# Recognizing the acidic loops of a copper-binding helical bundle

Exposed carboxylates and backbone groups are well solvated, so a binder that covers them must replace the hydrogen bonds they make with water. This was the problem posed by two acidic loops and their flanking helices on a four-helix bundle copper-binding protein from the Bacteroidota/Chlorobiota group.

Target: MKPLNNEIQQCIDECNACITAARICLDQHMGEPDMKKCHQLCLDCIALCTACVQMLASQSDYVNRVCAICADLCKACAEECSKFDSEVCKQCAEKCKACAESCAKMAA

Starting antibody Fv: VH: EVQLVESGGGLVQPGGSLRLSCAASGFTLSIYMMNWVRQAPGKGLEWVGFIRDEGSGDTTEYSTSVKGRFTISRDNSKNTLYLQMNSLRAEDTAVYYCARSVRRFSLSFWGQGTLVTVSS VL: DIQMTQSPSSLSASVGDRVTITCRASSSISYLHWYQQKPGKAPKLLIYDTDTLQSGVPSRFSGSGSGTDYTLTISSLQPEDFATYYCQQYSSNVITFGQGTKLEIK

In silico complex, binder last:
């Protein structure tokens, strides 16, 4: 079994960290009306980053286009989560920002 | 339904101590930043301090007017926030509110307040 | 500590008037919020982060500003708007309120 190159593996790791942080942020504050937009973005990030991980691992011919959308979405999620006064939202913002940067590299 | 109910206010002599409670219901207290704010009769609002959520380490910050005399804490098993007030002075006379922060240190939800009177 | 100065300290106005309240910080701040307080009640958040209305706040309220100078505007005053208004700043782990502006019926 041949390992993926370092850039692809790093992007997978950052997408998985973003999925984890977004899920924690969503579940801890679920039902908070002031976080509705944040939570909708977290759900979208979980869905799209999950697809990105699988397509990066298989080196799909479509992965560059999916990563471009994922970068935009993770950037929006990071910006919204940074507005909130809790550690899980701070971690979500940091992980989504890192994911957005890695996905942007994959899209180029 | 989200509720914050302050209690423990009353009359106390200068130099005395008092502990205020803020009972939270309808949400888990430990995952939010919580504040104490006071208002002297006929006067404006004065921030007392905050405690960060448990994930941030329950770290606290205080206004200079109370630092060293007041301590904010929380008991997660009782879903209750506390303000321990020591070395009380006449200028500490106020209605004390607890308030929840959700975004950018704004105080989006407030309790009804409890009156503390410091006089001889 | 950062000082927050509101102007005016009090104001008399009529229903339908446009009202502007200002808040000045002694130095640059990170976040600015506005509160309304009616007698015997806890304060209510109106506007957070300079210009964003809290849910349920009427559109006649608006906020603006940057750096050290901020304003709250009520475009057409209603009977229920007579109250005391406070600004609140956050910067560097410190929260400070302005001294308040009492808005009274003329």
């Amino acid at each position: 079994m041949k390992p993926l190159n370092n850039e692809i593996q790093q992007c997978i790791d950052e997408c998985n960290a973003c999925i984890t942080a977004a899920r924690i942020c969503l579940d801890q504050h679920m039902g908070e009306p002031d976080m509705k937009k944040c939570h909708q973005l977290c759900l979208d990030c979980i869905a799209l980053c999950t697809a990105c991980v699988q397509m990066l691992a298989s080196q799909s011919d479509y992965v560059n286009r999916v990563c471009a959308i994922c970068a935009d979405l993770c950037k929006a999620c990071a910006e919204e989560c940074s507005k909130f006064d809790s550690e899980v939202c701070k971690q979500c913002a940091e992980k989504c920002k890192a994911c957005a940067e890695s996905c942007a590299k994959m899209a180029a | 339904e989200v509720q914050l109910v302050e209690s423990g206010g009353g009359l106390v002599q200068p130099g005395g101590s008092l502990r205020l409670s803020c009972a939270a219901s309808g949400f888990t207290l430990s995952i939010y930043m919580m504040n104490w704010v006071r208002q002297a009769p006929g006067k404006g609002l004065e921030w007392v301090g905050f405690i960060r959520d448990e994930g941030s380490g329950d770290t606290t910050e205080y206004s200079t007017s109370v630092k060293g005399r007041f301590t904010i804490s929380r008991d997660n098993s009782k879903n209750t926030l506390y303000l321990q007030m020591n070395s009380l002075r006449a200028e500490d006379t106020a209605v004390y509110y607890c308030a929840r922060s959700v975004r950018r240190f704004s105080l989006s939800f407030w309790g009804q307040g409890t009156l503390v009177t410091v006089s001889s | 500590d950062i000082q927050m100065t509101q102007s005016p300290s009090s104001l008399s106005a009529s229903v339908g008037d446009r009202v502007t309240i200002t808040c000045r910080a002694s130095s640059s701040i990170s976040y600015l919020h506005w509160y309304q307080q009616k007698p015997g009640k806890a304060p209510k958040l109106l506007i957070y982060d300079t210009d964003t209305l809290q849910s349920g706040v009427p559109s006649r309220f608006s906020g603006s500003g940057s750096g050290t100078d901020y304003t709250l505007t009520i475009s057409s005053l209603q009977p229920e708007d007579f109250a005391t208004y406070y600004c609140q700043q956050y910067s560097s782990n410190v929260i400070t309120f302005g001294q308040g502006t009492k808005l009274e019926i003329k």

All structures and all gains or losses in binding were computed predictions, unconfirmed by measurement. A script chose each change and applied it to the working design, the best so far. Antibody residues are labelled heavy or light and numbered sequentially along each chain.

## Heavy R to K at position 104

Heavy R104, in CDR-H3, lay against target K83 and hydrogen-bonded through its backbone to the K83 backbone and D85. The lysine design greatly underperformed in silico and was dropped. No reliable pose emerged. Since the charge was conserved, arginine's shape or reach may have mattered.

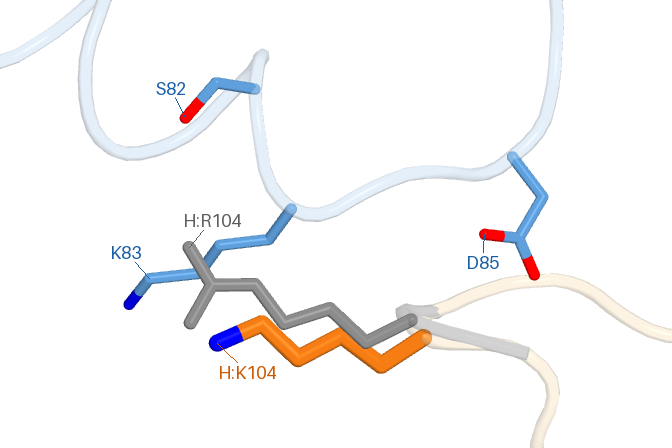
Heavy R to K at position 104 is shown with the old side chain gray, the new one orange, and target S82, K83 and D85 blue. Each close-up shows one of several predicted models, with close polar atoms joined by dashes; the text follows the consensus of the predictions, so the two can differ.

## Heavy S to D at positions 56 and 106

Heavy S56 in CDR-H2 grazed target S86 and E87, while heavy S106 in CDR-H3 grazed D85. With two aspartates, the design underperformed severely in silico and was discarded. Its placement was uncertain, plausibly because the added carboxylates repelled the acidic loop.

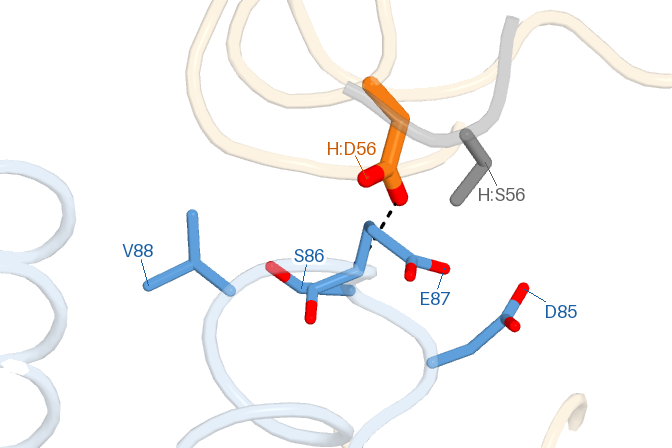
Heavy S to D at position 56 appears beside target D85, S86 and E87.

## Heavy R to Y at position 103

Heavy R103 in CDR-H3 rested on target D34 and F84, hydrogen-bonded to the D34 backbone, and bonded to D85 through its own backbone. Tyrosine underperformed in silico, so arginine stayed. The new residue touched K83 and F84 and kept the D85 bond, suggesting that losing D34 was the cost.

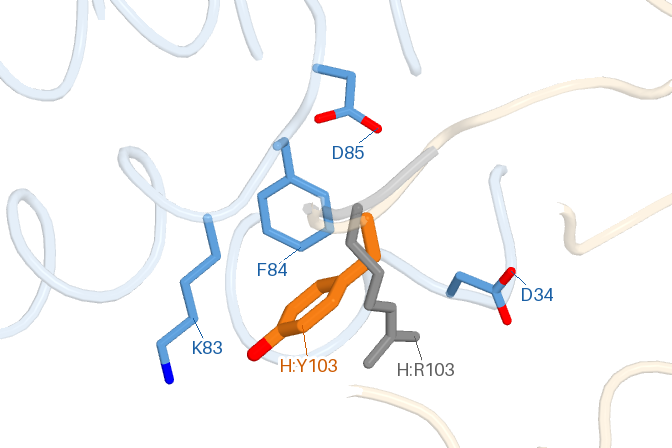
Heavy R to Y at position 103 appears with target D34, K83, F84 and D85.

## Heavy Y to L at position 32 and R to G at position 100

Heavy Y32 in CDR-H1 leaned on target H29 and hydrogen-bonded to E32, which also formed a salt bridge with heavy R100 in CDR-H3. The pair of changes greatly underperformed in silico and was rejected. No dependable complex was modelled, perhaps because neither replacement could satisfy the target's E32 carboxylate.

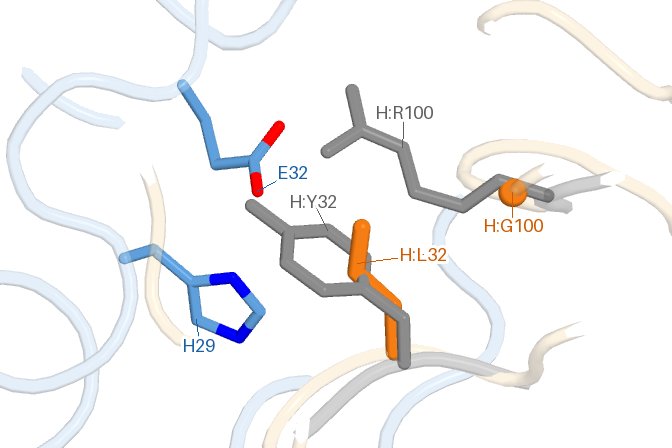
Heavy Y to L at position 32 and R to G at position 100 appear with target H29 and E32.

## Heavy R to H at position 103 and S to D at position 108

Heavy R103 spanned both target loops, whereas heavy S108 only brushed D34. This design underperformed by a wide margin in silico and was set aside without a credible pose. A shorter, mostly neutral histidine and an added acid probably suited target D34 poorly.

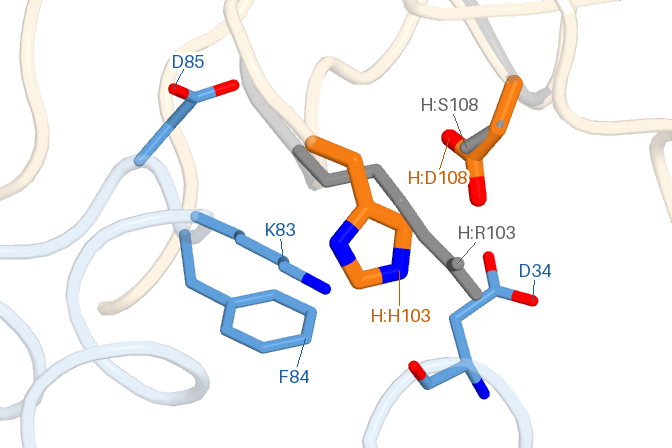
Heavy R to H at position 103 and S to D at position 108 are overlaid on the earlier pose near target D34 and F84.

## Heavy S to N at position 101 and R to N at position 103

Heavy S101 in CDR-H3 made glancing contact with target D85, and heavy R103 engaged D34, F84 and D85. In silico, the double asparagine greatly underperformed and was dropped. Its pose was unresolved. Lost arginine reach and charge could explain this, although neither change was isolated.

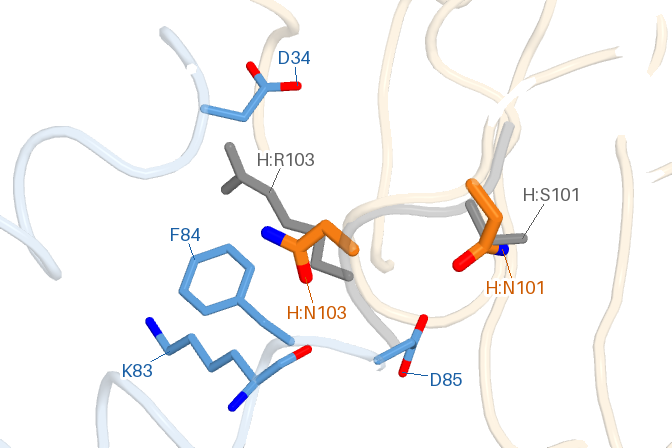
Heavy S to N at position 101 and R to N at position 103 appear with target D34, F84 and D85.

## Heavy V to L at position 102

Heavy V102 in CDR-H3 nestled against target M35 and F84 and shared a backbone hydrogen bond with D85. Leucine roughly matched the working design in silico, and valine stayed. Leucine kept those contacts and also reached target E32, so this greasy patch apparently tolerated an extra carbon without rewarding it.

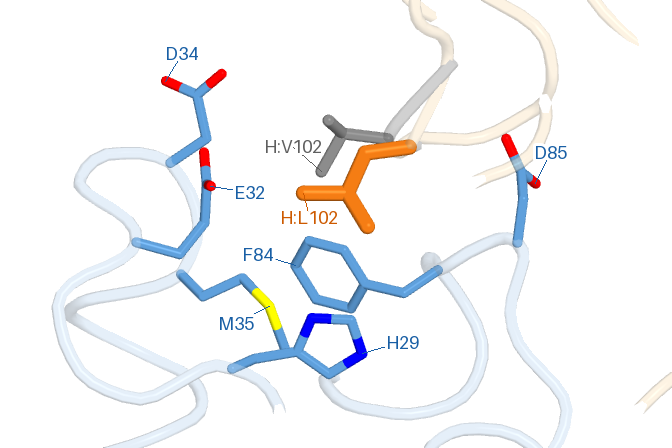
Heavy V to L at position 102 appears among target E32, M35, F84 and D85.

## Heavy M to P at position 33 and R to P at position 103

Heavy M33 in CDR-H1 touched target D85, which also accepted a hydrogen bond from the heavy R103 backbone. The prolines underperformed severely in silico and were discarded. No trustworthy pose remained. Proline lacks an amide hydrogen and restricts the backbone, so it may have disrupted either antibody loop.

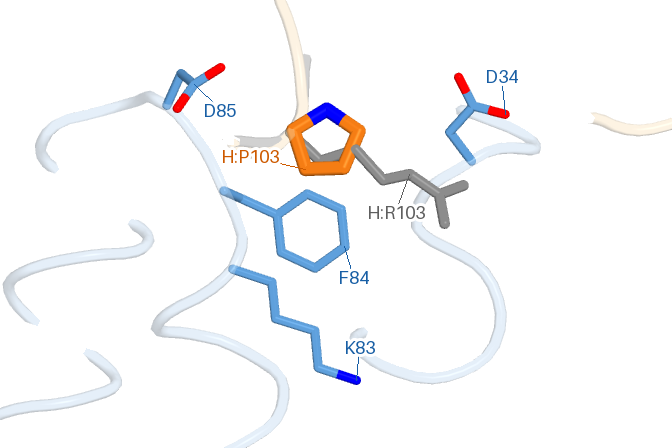
Heavy R to P at position 103 is overlaid on the earlier pose beside target D34, F84 and D85.

## Heavy R to L at position 100

Heavy R100 paired its charge with target E32. Leucine alone greatly underperformed in silico and was rejected. The complex could not be placed reliably, which suggested that the salt bridge was an anchor that a hydrocarbon could not replace.

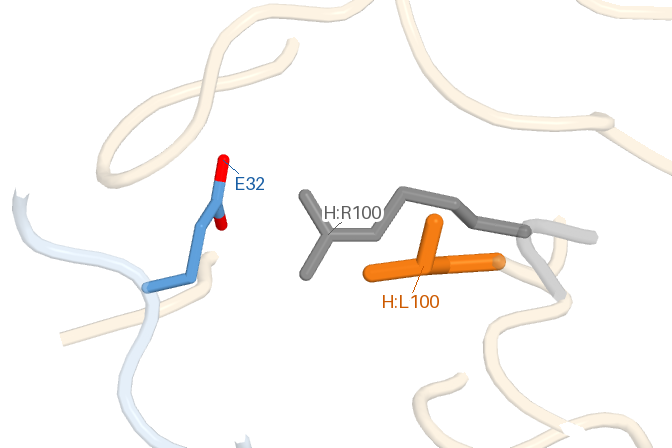
Heavy R to L at position 100 appears with target E32.

## Heavy Y to S at position 32 and R to Y at position 104

Heavy Y32 contacted target H29 and E32, and heavy R104 contacted K83 and D85. The design underperformed sharply in silico and was dropped. With no convincing pose, the cause could have been the lost ring in CDR-H1, the lost arginine in CDR-H3, or both.

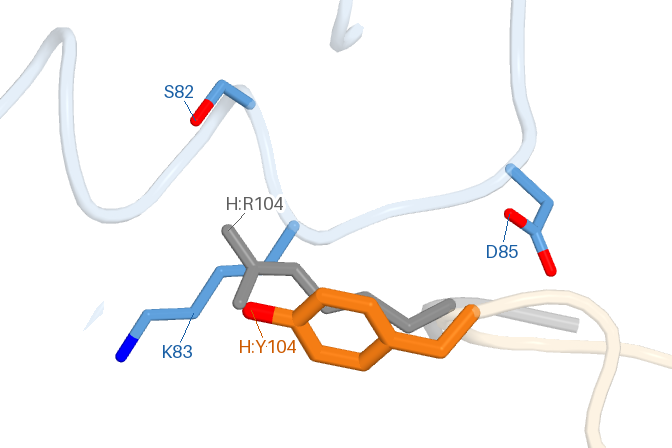
Heavy R to Y at position 104 appears with target S82, K83 and D85.

## Heavy S to D at position 101 and R to L at position 103

Heavy S101 skimmed target D85, while heavy R103 lay across D34 and F84. These changes greatly underperformed in silico and were not kept. The binding mode was uncertain, possibly because adding an acid and removing a base both worsened the charge match.

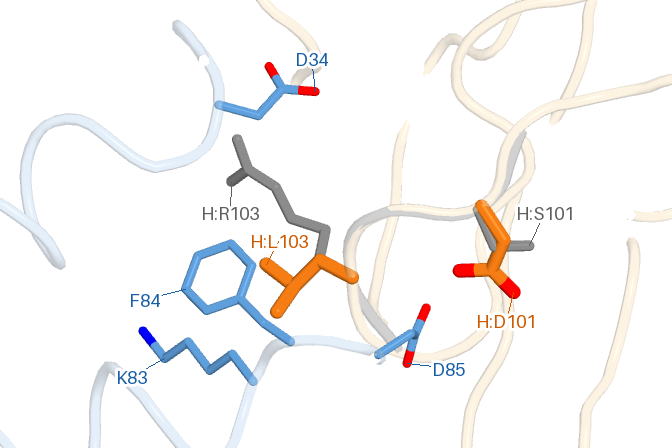
Heavy S to D at position 101 and R to L at position 103 are overlaid on the earlier pose near target D34, F84 and D85.

## Heavy I to N at position 31 and F to Y at position 105

Heavy I31 in CDR-H1 rested against target Q28 and H29, and heavy F105 in CDR-H3 bonded to D85 through its backbone. The result outperformed the start in silico and became the working design.

Heavy N31 stayed against target Q28 and hydrogen-bonded to its backbone, heavy Y32 gained a bond to H29, and heavy Y105 kept the D85 bond. Better polar pairing along the helix was a likely reason, though the two changes were not separated.

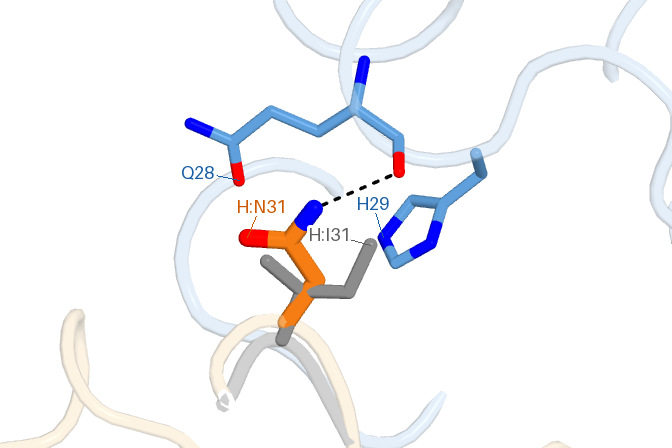
Heavy I to N at position 31 appears with target Q28 and H29.

## Heavy S to N at position 101 and V to I at position 102

Heavy S101 scarcely reached target D85, and heavy V102 covered M35 and F84. Together the changes outperformed the working design in silico and were carried forward.

Heavy N101 now hydrogen-bonded to D85, while heavy I102 kept M35 and the D85 backbone bond but lost F84. A longer neutral donor may have suited the carboxylate, though isoleucine could also have contributed. The earlier setback with this same asparagine therefore more likely reflected the loss of heavy R103.

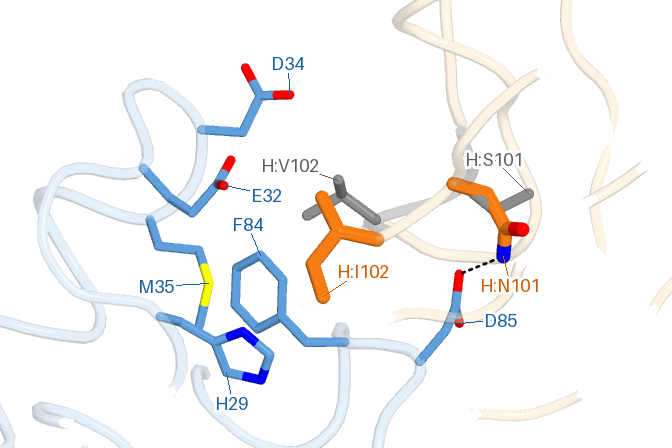
Heavy S to N at position 101 and V to I at position 102 appear with target M35, F84 and D85.

## Light T to S at position 52

Light T52 in CDR-L2 had no persistent contact with the target. Serine outperformed it in silico and joined the working design. It made no lasting contact either, but heavy R103 regained its hydrogen bond to the target D34 backbone. An indirect effect was possible, but local contacts did not explain the gain.

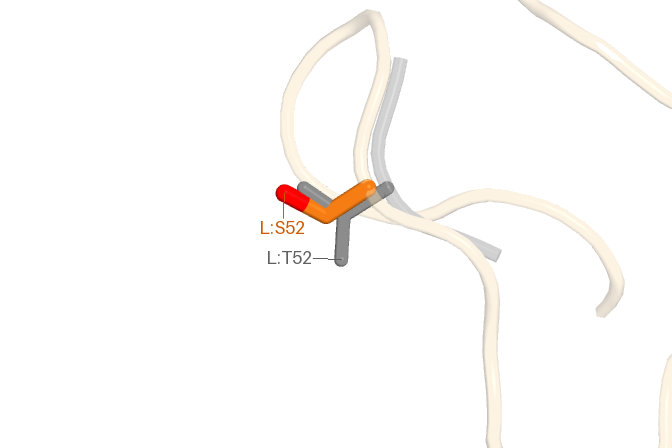
Light T to S at position 52 is shown with no target residue near enough to draw.

## Heavy Y to H at position 105

Heavy Y105 lay against target D85 and bonded to it through the backbone. Histidine performed about equally in silico, and tyrosine was retained. Both contacts persisted, consistent with a main-chain interaction that either ring could support.

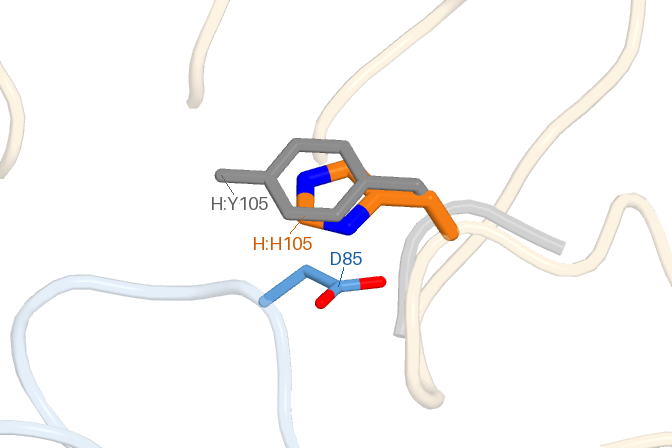
Heavy Y to H at position 105 appears with target D85.

## Heavy R to D at position 103 and R to E at position 104

Heavy R103 by now formed a salt bridge with target D34, and heavy R104 still held K83 and D85. The acidic pair underperformed drastically in silico and was rejected. No reliable pose was found, probably because the reversed charges repelled target D34 and D85.

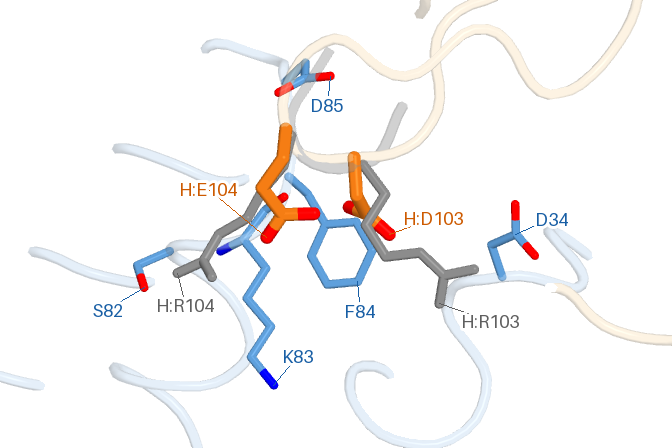
Heavy R to D at position 103 and R to E at position 104 are overlaid on the earlier pose near target D34, K83 and D85.

## Heavy S to N at position 56 and R to G at position 103

Heavy S56 lightly touched target S86 and E87, while heavy R103 bridged D34 and F84. This design greatly underperformed in silico and was discarded. Its pose was uncertain. Glycine's missing side chain and added flexibility seemed the likelier cause, although asparagine was not tested alone.

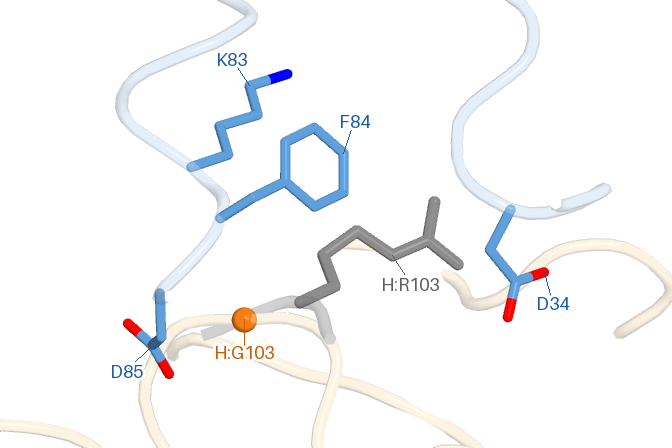
Heavy R to G at position 103 appears with target D34, K83, F84 and D85.

## The resulting design

The best design overall combined heavy N31, N101, I102 and Y105 with light S52. It far outperformed the start in silico, and its confidently predicted interface also included a hydrogen bond from light Q54 to target D34.

Final sequence: VH: EVQLVESGGGLVQPGGSLRLSCAASGFTLSNYMMNWVRQAPGKGLEWVGFIRDEGSGDTTEYSTSVKGRFTISRDNSKNTLYLQMNSLRAEDTAVYYCARNIRRYSLSFWGQGTLVTVSS VL: DIQMTQSPSSLSASVGDRVTITCRASSSISYLHWYQQKPGKAPKLLIYDTDSLQSGVPSRFSGSGSGTDYTLTISSLQPEDFATYYCQQYSSNVITFGQGTKLEIK

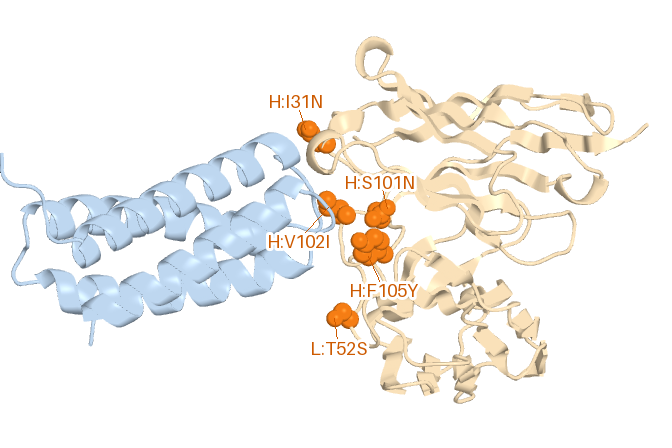
The final complex shows the target in pale blue, the antibody in pale orange, and the changed side chains as orange spheres.

## What the predictions favored

The predictions favored a basic CDR-H3, with heavy R100 paired to target E32, heavy R103 spanning D34 and F84, and heavy R104 against K83. Backbone groups of heavy 102 to 105 held target D85. Heavy 102 accommodated branched aliphatic side chains against target M35, and heavy 105 accepted several aromatic rings.

Around this core, the preferred design used polar partners: heavy N31 for the target Q28 backbone, heavy Y32 for H29 and E32, heavy D53 for the E87 backbone, and heavy N101 for D85. The predictions disfavored every design that replaced one of the three arginines, even with lysine at heavy 104. Designs with new acids near the target's carboxylates or prolines in the contact loops also fared poorly, although those changes were never tested singly.